Biochemist: The site on this type II toxin-antitoxin system RelE/ParE family toxin from Eggerthellaceae mixes greasy and aromatic side chains with charged loops. How does a 94-residue minibinder cover the first while satisfying the second?

The target is: MASDCVVLESAREEVEGIVEYLLAVSDGPSAARSFLDSFEALLREIAANPSLHALSRLPEIAALGYRAAFMGRYAVLYFERDGRVFVAHVFHQRRDYARLV

The starting binder is: QVVLATSWQEAAGSGLPEPFIVLLMRLEAAEERGGVDLSPDEATEIVDSLAETIDPEEIARELRRVRRELRRRGLDRAADAVQRIIRVLERRMQ

A model of the two together, with the target as the first chain:
């Protein structure tokens, strides 16, 4: 049974920034397309099985339903509410912690 | 099915402010994937970002509570990173 999957504005903006970065610093369209293909595959996976990844170990955040899925060097933060999956953030595993929003 | 975005507040509900949730989840994920490496510049930028919308005394209280909880749950590197953020914030409040 698959849940609907919603990409929140915060995650969309982060994905757009990642694509812009990949177009600028690599062989361009190929890396960006590969990233987007991986992201779309992950969305289908978590929509089909939202509980595949563990909840946050912090009780207040776990109570909100937050989980992290990993896609290469990227982490995708999502939660489930009312039968839908909400993708809240996408960030590089590297040290870009200052980009909170 | 994939549906394009709604706002954070519409979907997440009430509770901790979003910047705290994002910070804590990022630090938790980083620790699970091999460690947290938070630079002094990043700690400063995090304080600047949080302070745009949240009272500094509230930031300090929540971060101290969260650091203690992170330590209780074995997320020591994330707790150390939070401690570095707290130190930056406290210097600003003096």
């Amino acid at each position: 049974m698959a849940s609907d999957c919603v990409v929140l504005e915060s995650a969309r903006e982060e994905v757009e920034g990642i694509v812009e970065y990949l177009l600028a610093v690599s062989d361009g369209p190929s890396a960006a397309r590969s990233f987007l293909d991986s992201f779309e595959a992950l969305l289908r996976e978590i929509a089909a099985n939202p509980s595949l990844h563990a909840l946050s170990r912090l009780p207040e955040i776990a109570a909100l339903g937050y989980r992290a899925a990993f896609m290469g060097r990227y982490a995708v933060l999502y939660f489930e509410r009312d039968g839908r999956v909400f993708v809240a953030h996408v960030f590089h595993q590297r040290r870009d912690y200052a980009r909170l929003v | 099915q994939v549906v394009l975005a709604t706002s954070w507040q519409e979907a997440a509900g009430s509770g901790l402010p979003e910047p705290f949730i994002v910070l804590l989840m990022r630090l938790e994920a980083a620790e699970e994937r091999g460690g947290v490496d938070l630079s002094p510049d990043e700690a400063t930028e995090i304080v600047d970002s949080l302070a745009e919308t949240i009272d500094p005394e509230e930031i300090a209280r929540e971060l101290r509570r969260v650091r203690r909880e992170l330590r209780r749950r074995g997320l020591d590197r994330a707790a150390d990173a939070v401690q570095r953020i707290i130190r930056v914030l406290e210097r600003r409040m003096q």

Structural biologist: Each variant mutates the template, meaning the best binder so far, and is judged against it. All structures and mutation effects here are inferred from computation, not measured.

Biochemist: Take E18N with R33S. Binder Glu18 hydrogen-bonds to target His89, and binder Arg33 lies against target Phe70 and Gln93. What do they do to the strength of the complex?

Structural biologist: They are predicted to weaken it, so the template stays. No reliable binding mode emerges. Losing the hydrogen bond may matter, but this pair cannot separate the causes.

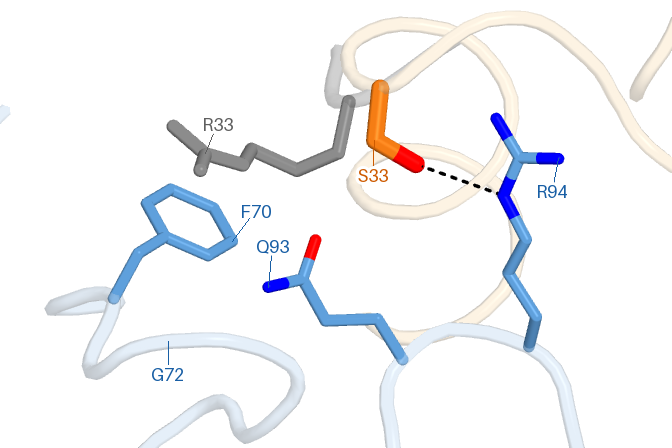
R33S beside target Phe70, Gln93 and Arg94, with the old side chain gray, the new one orange and target residues blue. These views use one predicted model apiece and draw its polar contacts as dashes; the discussion ignores those that don't recur across predictions.

Biochemist: In M25F with R26L, binder Met25 starts among target Ile61, Tyr66 and Leu77, while binder Arg26 hydrogen-bonds to the target backbone at Asp96, Tyr97 and Arg99. Is binding unchanged?

Structural biologist: No, predicted binding falls sharply, and placement is uncertain. Leucine cannot make those hydrogen bonds, and a rigid ring may fit poorly where flexible methionine sat.

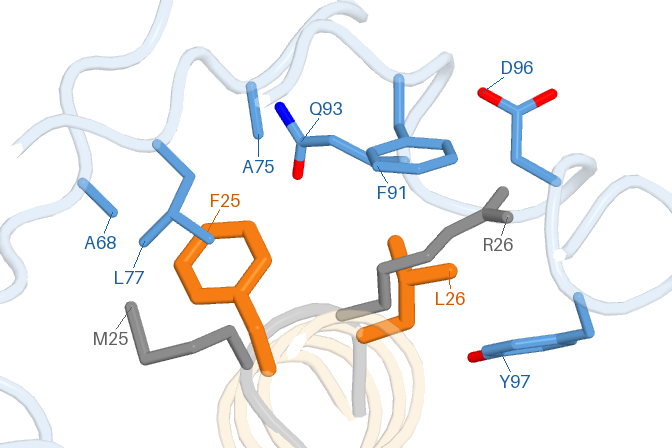
M25F and R26L near target Leu77, Phe91, Asp96 and Tyr97.

Biochemist: What is the impact of E10M with E28L? Binder Glu10 has no steady partner, while Glu28, in helix 2, hydrogen-bonds to target Ser56 and the Arg57 backbone.

Structural biologist: Computed binding strength drops greatly, with no dependable structure. Leucine may surrender those bonds without filling enough space to compensate, though E10M could contribute.

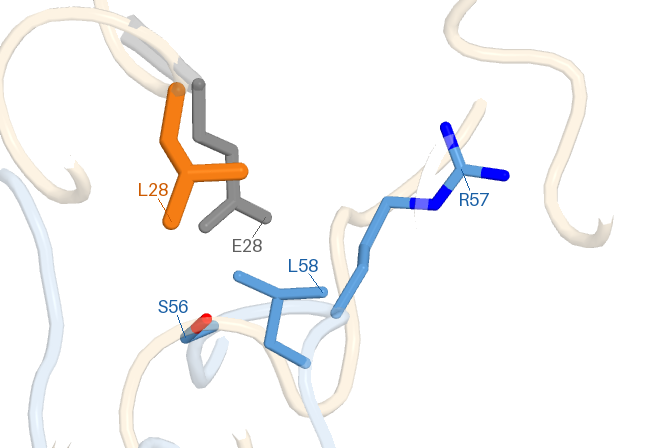
E28L, overlaid on the earlier pose, with target Ser56, Arg57 and Leu58.

Biochemist: Are V3I and R33N tolerated? Binder Val3 pairs its backbone with target Cys5 and Val7, and binder Arg33 meets target Phe70 and Gln93.

Structural biologist: Yes, predicted affinity is about the same, and the template stays. Binder Asn33 keeps both neighbors and hydrogen-bonds to target Gln93. Binder Ile3 loses the pairing and only grazes target Arg84, so that pairing may be dispensable.

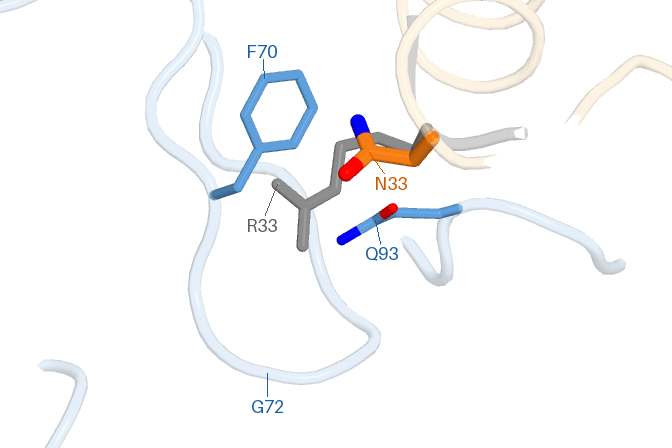
R33N beside target Phe70 and Gln93.

Biochemist: Would R26E, E45D and R73Q be worth keeping? Binder Arg26 holds the target's Asp96 loop, Glu45 touches target Ala98, and Arg73 meets target Arg57 and Pro59.

Structural biologist: No, predicted binding declines, and the new contacts are unresolved. Glutamate cannot donate hydrogen bonds as arginine does and might repel target Asp96, although nothing isolates it.

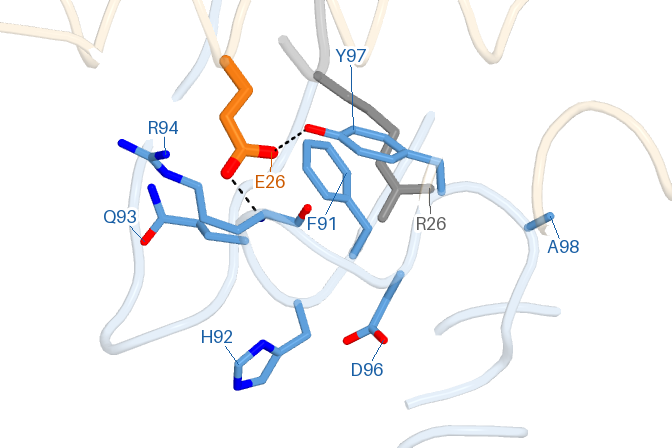
R26E near target Phe91, Asp96 and Tyr97.

Biochemist: What do E42W and R65Y do to the complex? Binder Glu42, in helix 3, forms a salt bridge with target Arg95, and Arg65, in helix 4, with target Glu60.

Structural biologist: They weaken it greatly in the prediction, leaving no convincing arrangement. Neutral aromatics cannot preserve the charge pairing, and their bulk may also interfere.

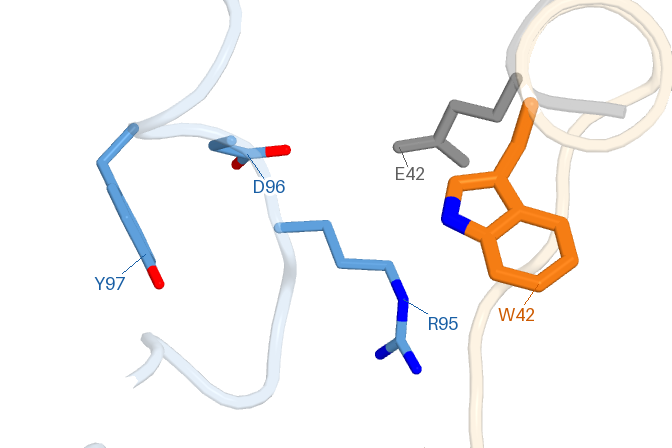
E42W beside target Arg95, Asp96 and Tyr97.

Biochemist: Do P19M and M25H leave binding unchanged? Binder Pro19 brushes target Leu100, and binder Met25 nestles by target Ile61 and Leu77.

Structural biologist: No, modelled binding goes far down, without a trustworthy pose. Polar histidine may suit those greasy neighbors poorly, and replacing proline could alter the start of helix 2.

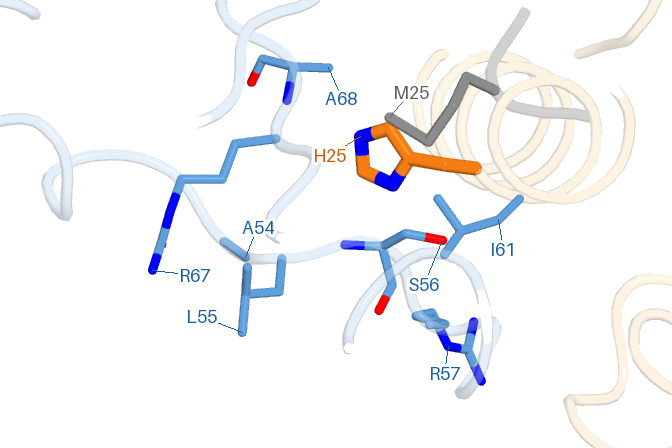
M25H, overlaid on the earlier pose, with target Ser56, Ile61 and Arg67.

Biochemist: How do M25L, E45D and E69I affect binding? Binder Met25 occupies that same patch, Glu45 touches target Ala98, and Glu69 rests against target Leu58 and Pro59.

Structural biologist: Expected binding strength decreases steeply, and the geometry is unclear. Even leucine, being branched, may fail to copy methionine's fit, but every Met25 replacement has come with other mutations.

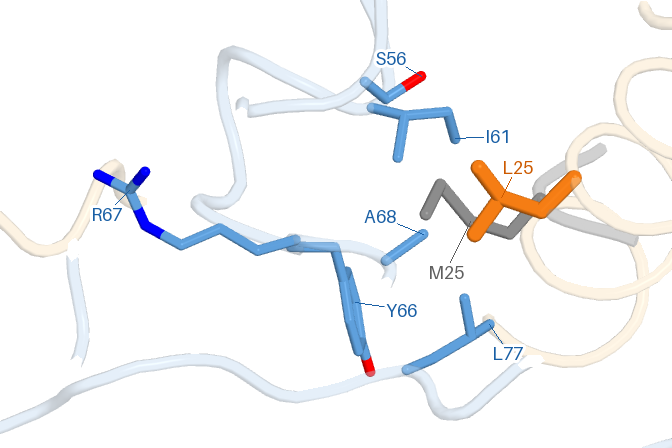
M25L among target Ile61, Tyr66 and Leu77.

Biochemist: Are L16F and E32N tolerated? Binder Leu16, in a loop, skims target Glu60 and Ile61, and binder Glu32 just reaches target Arg57 and Phe70.

Structural biologist: No, much predicted affinity is lost, and the binder has no clear placement. Such faint contacts don't explain it.

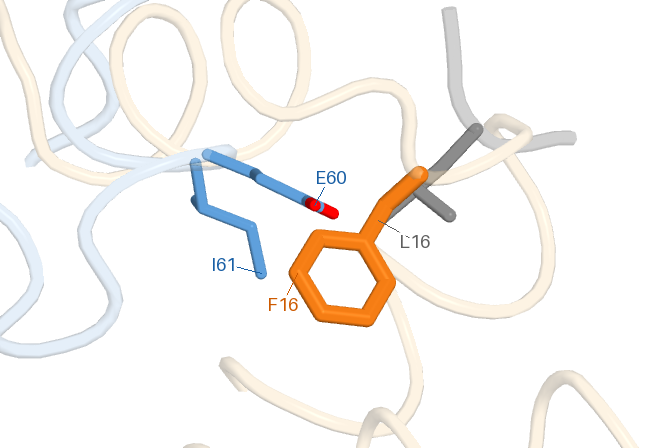
L16F, overlaid on the earlier pose, with target Glu60 and Ile61.

Biochemist: Would L24G with L38F be worth adopting? Binder Leu24 lies against target Leu58 and Ile61, and the binder's loop residue Leu38 against target Tyr97.

Structural biologist: No, computed binding declines severely, with no settled interface. Glycine removes a hydrophobic side chain and may loosen helix 2, while phenylalanine might crowd the tyrosine.

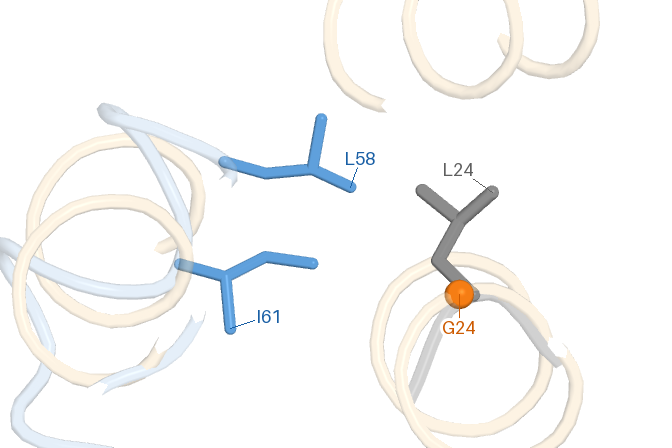
L24G, overlaid on the earlier pose, with target Leu58 and Ile61.

Biochemist: What do A29V and R33S do to the complex? Both original residues touch target Phe70, and binder Arg33 also meets target Gln93.

Structural biologist: They are predicted to strengthen it, and this variant becomes the template. Binder Val29 reaches target Phe70, Ala75, Phe91 and Gln93, while binder Ser33 meets target Gln93 and Arg94. Valine plausibly fills a hydrophobic gap. R33S also appeared in a losing pair, but neither mutation is seen alone.

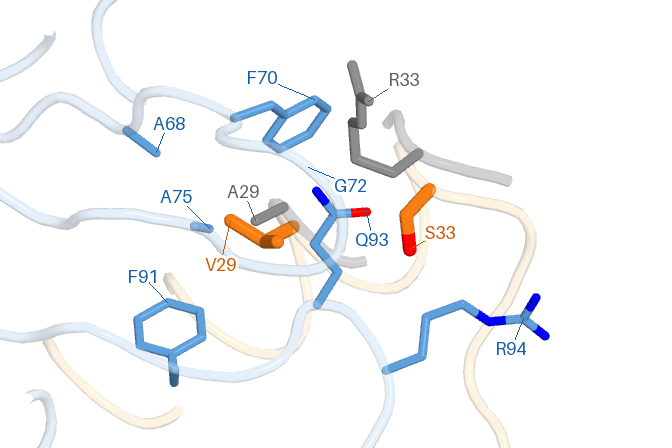
A29V and R33S with target Phe70, Ala75, Phe91, Gln93 and Arg94.

Biochemist: Do E28W, A30S and R68E leave binding unchanged? Binder Glu28 hydrogen-bonds to target Ser56 and Arg57, Ala30 touches target Tyr97, and binder Arg68 has no steady partner.

Structural biologist: No, predicted binding goes up, and all three enter the template. The pose shifts, with binder Trp28 spanning target Ser56, Ile61, Arg67, Ala68 and Leu77. Binder Ser30 hydrogen-bonds to target Tyr97 and the Gln93 backbone, while binder Glu68 stays unengaged. The broad indole may cover surface that leucine could not, and the hydroxyl adds polar bonds with little bulk. Either could drive the gain.

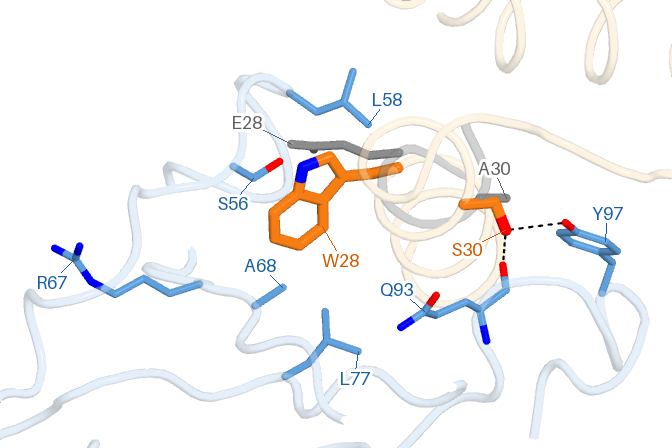
E28W and A30S with target Ser56, Ala68, Leu77, Gln93 and Tyr97.

Biochemist: What is the impact of R26L, S30A and S49V? Binder Arg26 now bonds to the target backbone at Asp96 and Arg99, binder Ser30 makes those new bonds, and Ser49 grazes target Ala98 and Leu100.

Structural biologist: Modelled binding strength decreases greatly, and the pose moves. Binder Leu26 touches target Phe91, Tyr97 and Leu100, Ala30 makes only faint contact, and Val49 meets target Val101. Greasy contact apparently cannot replace the lost hydrogen bonds, which include those from binder Ser33 to target Arg94.

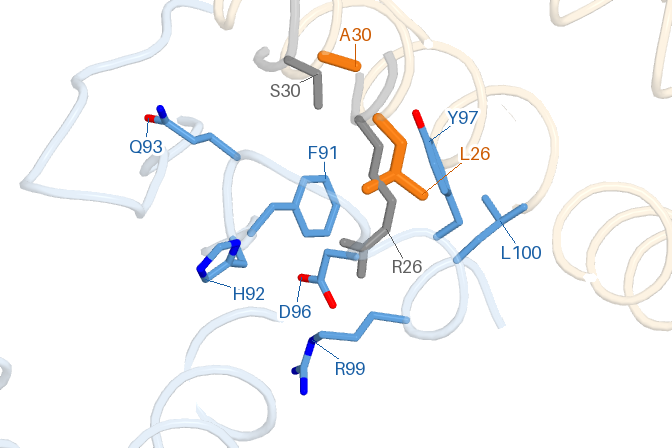
R26L and S30A near target Phe91, Gln93, Asp96 and Tyr97.

Biochemist: Are R26M and E69G tolerated? Binder Arg26 grips that same loop, and binder Glu69 touches target Pro59.

Structural biologist: No, predicted affinity falls heavily, and no pose is credible. Methionine has length but lacks arginine's hydrogen-bond donors, and glycine may destabilize helix 4.

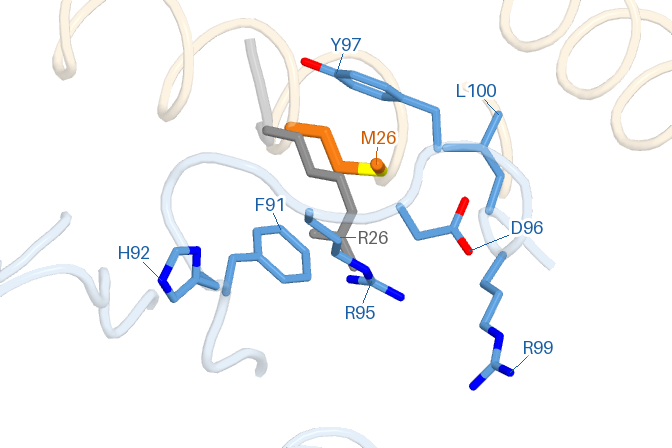
R26M near target Phe91, Asp96, Tyr97 and Arg99.

Biochemist: Would E69A with L75Y be worth keeping? Binder Glu69 touches target Pro59, and the binder's loop residue Leu75 lies against target Arg57 and Leu58.

Structural biologist: Yes, predicted binding improves, and both join the template. Binder Tyr75 keeps those neighbors and adds a hydrogen bond to target Arg57, while binder Ala69 only brushes target Leu58 and Glu60. Tyrosine's ring and hydroxyl probably suit this mixed surface, though alanine may help by favoring the helix.

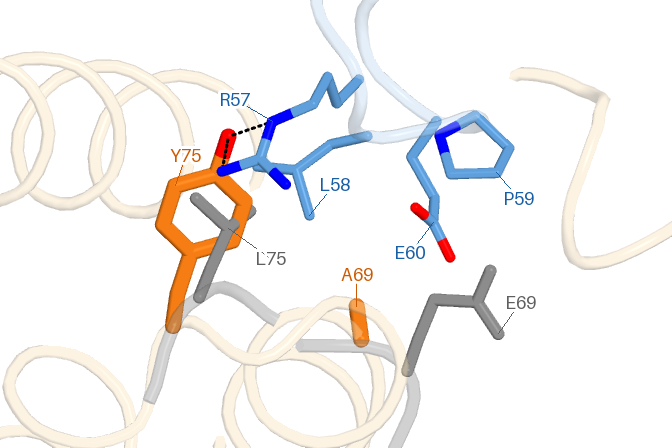
L75Y and E69A with target Arg57, Leu58, Pro59 and Glu60.

Biochemist: What do Q9R and R73D do to the complex? Binder Gln9 has no steady partner, and binder Arg73 leans on target Leu58 and Pro59.

Structural biologist: Nothing notable is predicted, so the template stays. Binder Arg9 remains unengaged, and Asp73 still touches target Leu58 but approaches the like-charged target Glu60. Arginine seems inessential here.

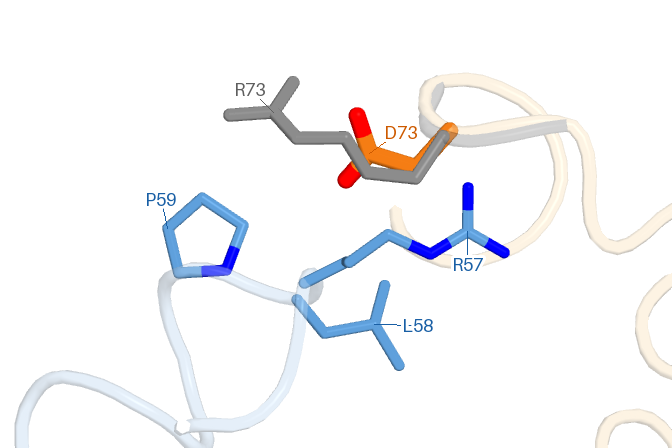
R73D beside target Arg57, Leu58 and Pro59.

Biochemist: Which design comes out best overall?

Structural biologist: The one carrying E28W, A29V, A30S, R33S, R68E, E69A and L75Y. It is predicted to bind far better than the start, with a confidently modelled interface.

Its sequence is: QVVLATSWQEAAGSGLPEPFIVLLMRLWVSEESGGVDLSPDEATEIVDSLAETIDPEEIARELRRVREALRRRGYDRAADAVQRIIRVLERRMQ

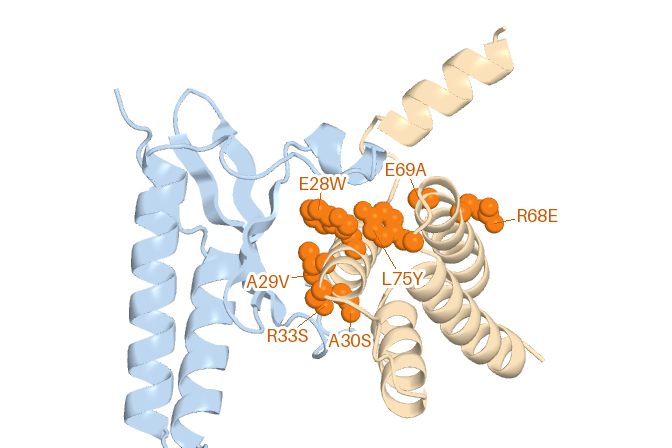
The final complex, with the target pale blue, the binder pale orange and side chains that differ from the start as orange spheres.

Biochemist: So what does this target want from a binder?

Structural biologist: The predictions favor an interface carried by helix 2. Its hydrophobic part sets binder Leu24, flexible Met25 and broad Trp28 against the target patch of Leu58, Ile61 and Leu77, with compact Val29 against target Phe70 and Ala75. Its polar part uses binder Arg26 to bond to the target backbone at Asp96 and Arg99, and small Ser30 and Ser33 to engage target Gln93, Tyr97 and Arg94. At the edge, binder Tyr75 offers a ring and hydroxyl to target Arg57.

They disfavor variants that replace binder Arg26 or Met25, put glycine at position 24, or trade the starting salt bridges for aromatics. Because the mutations came in groups, each preference for a single position remains an inference.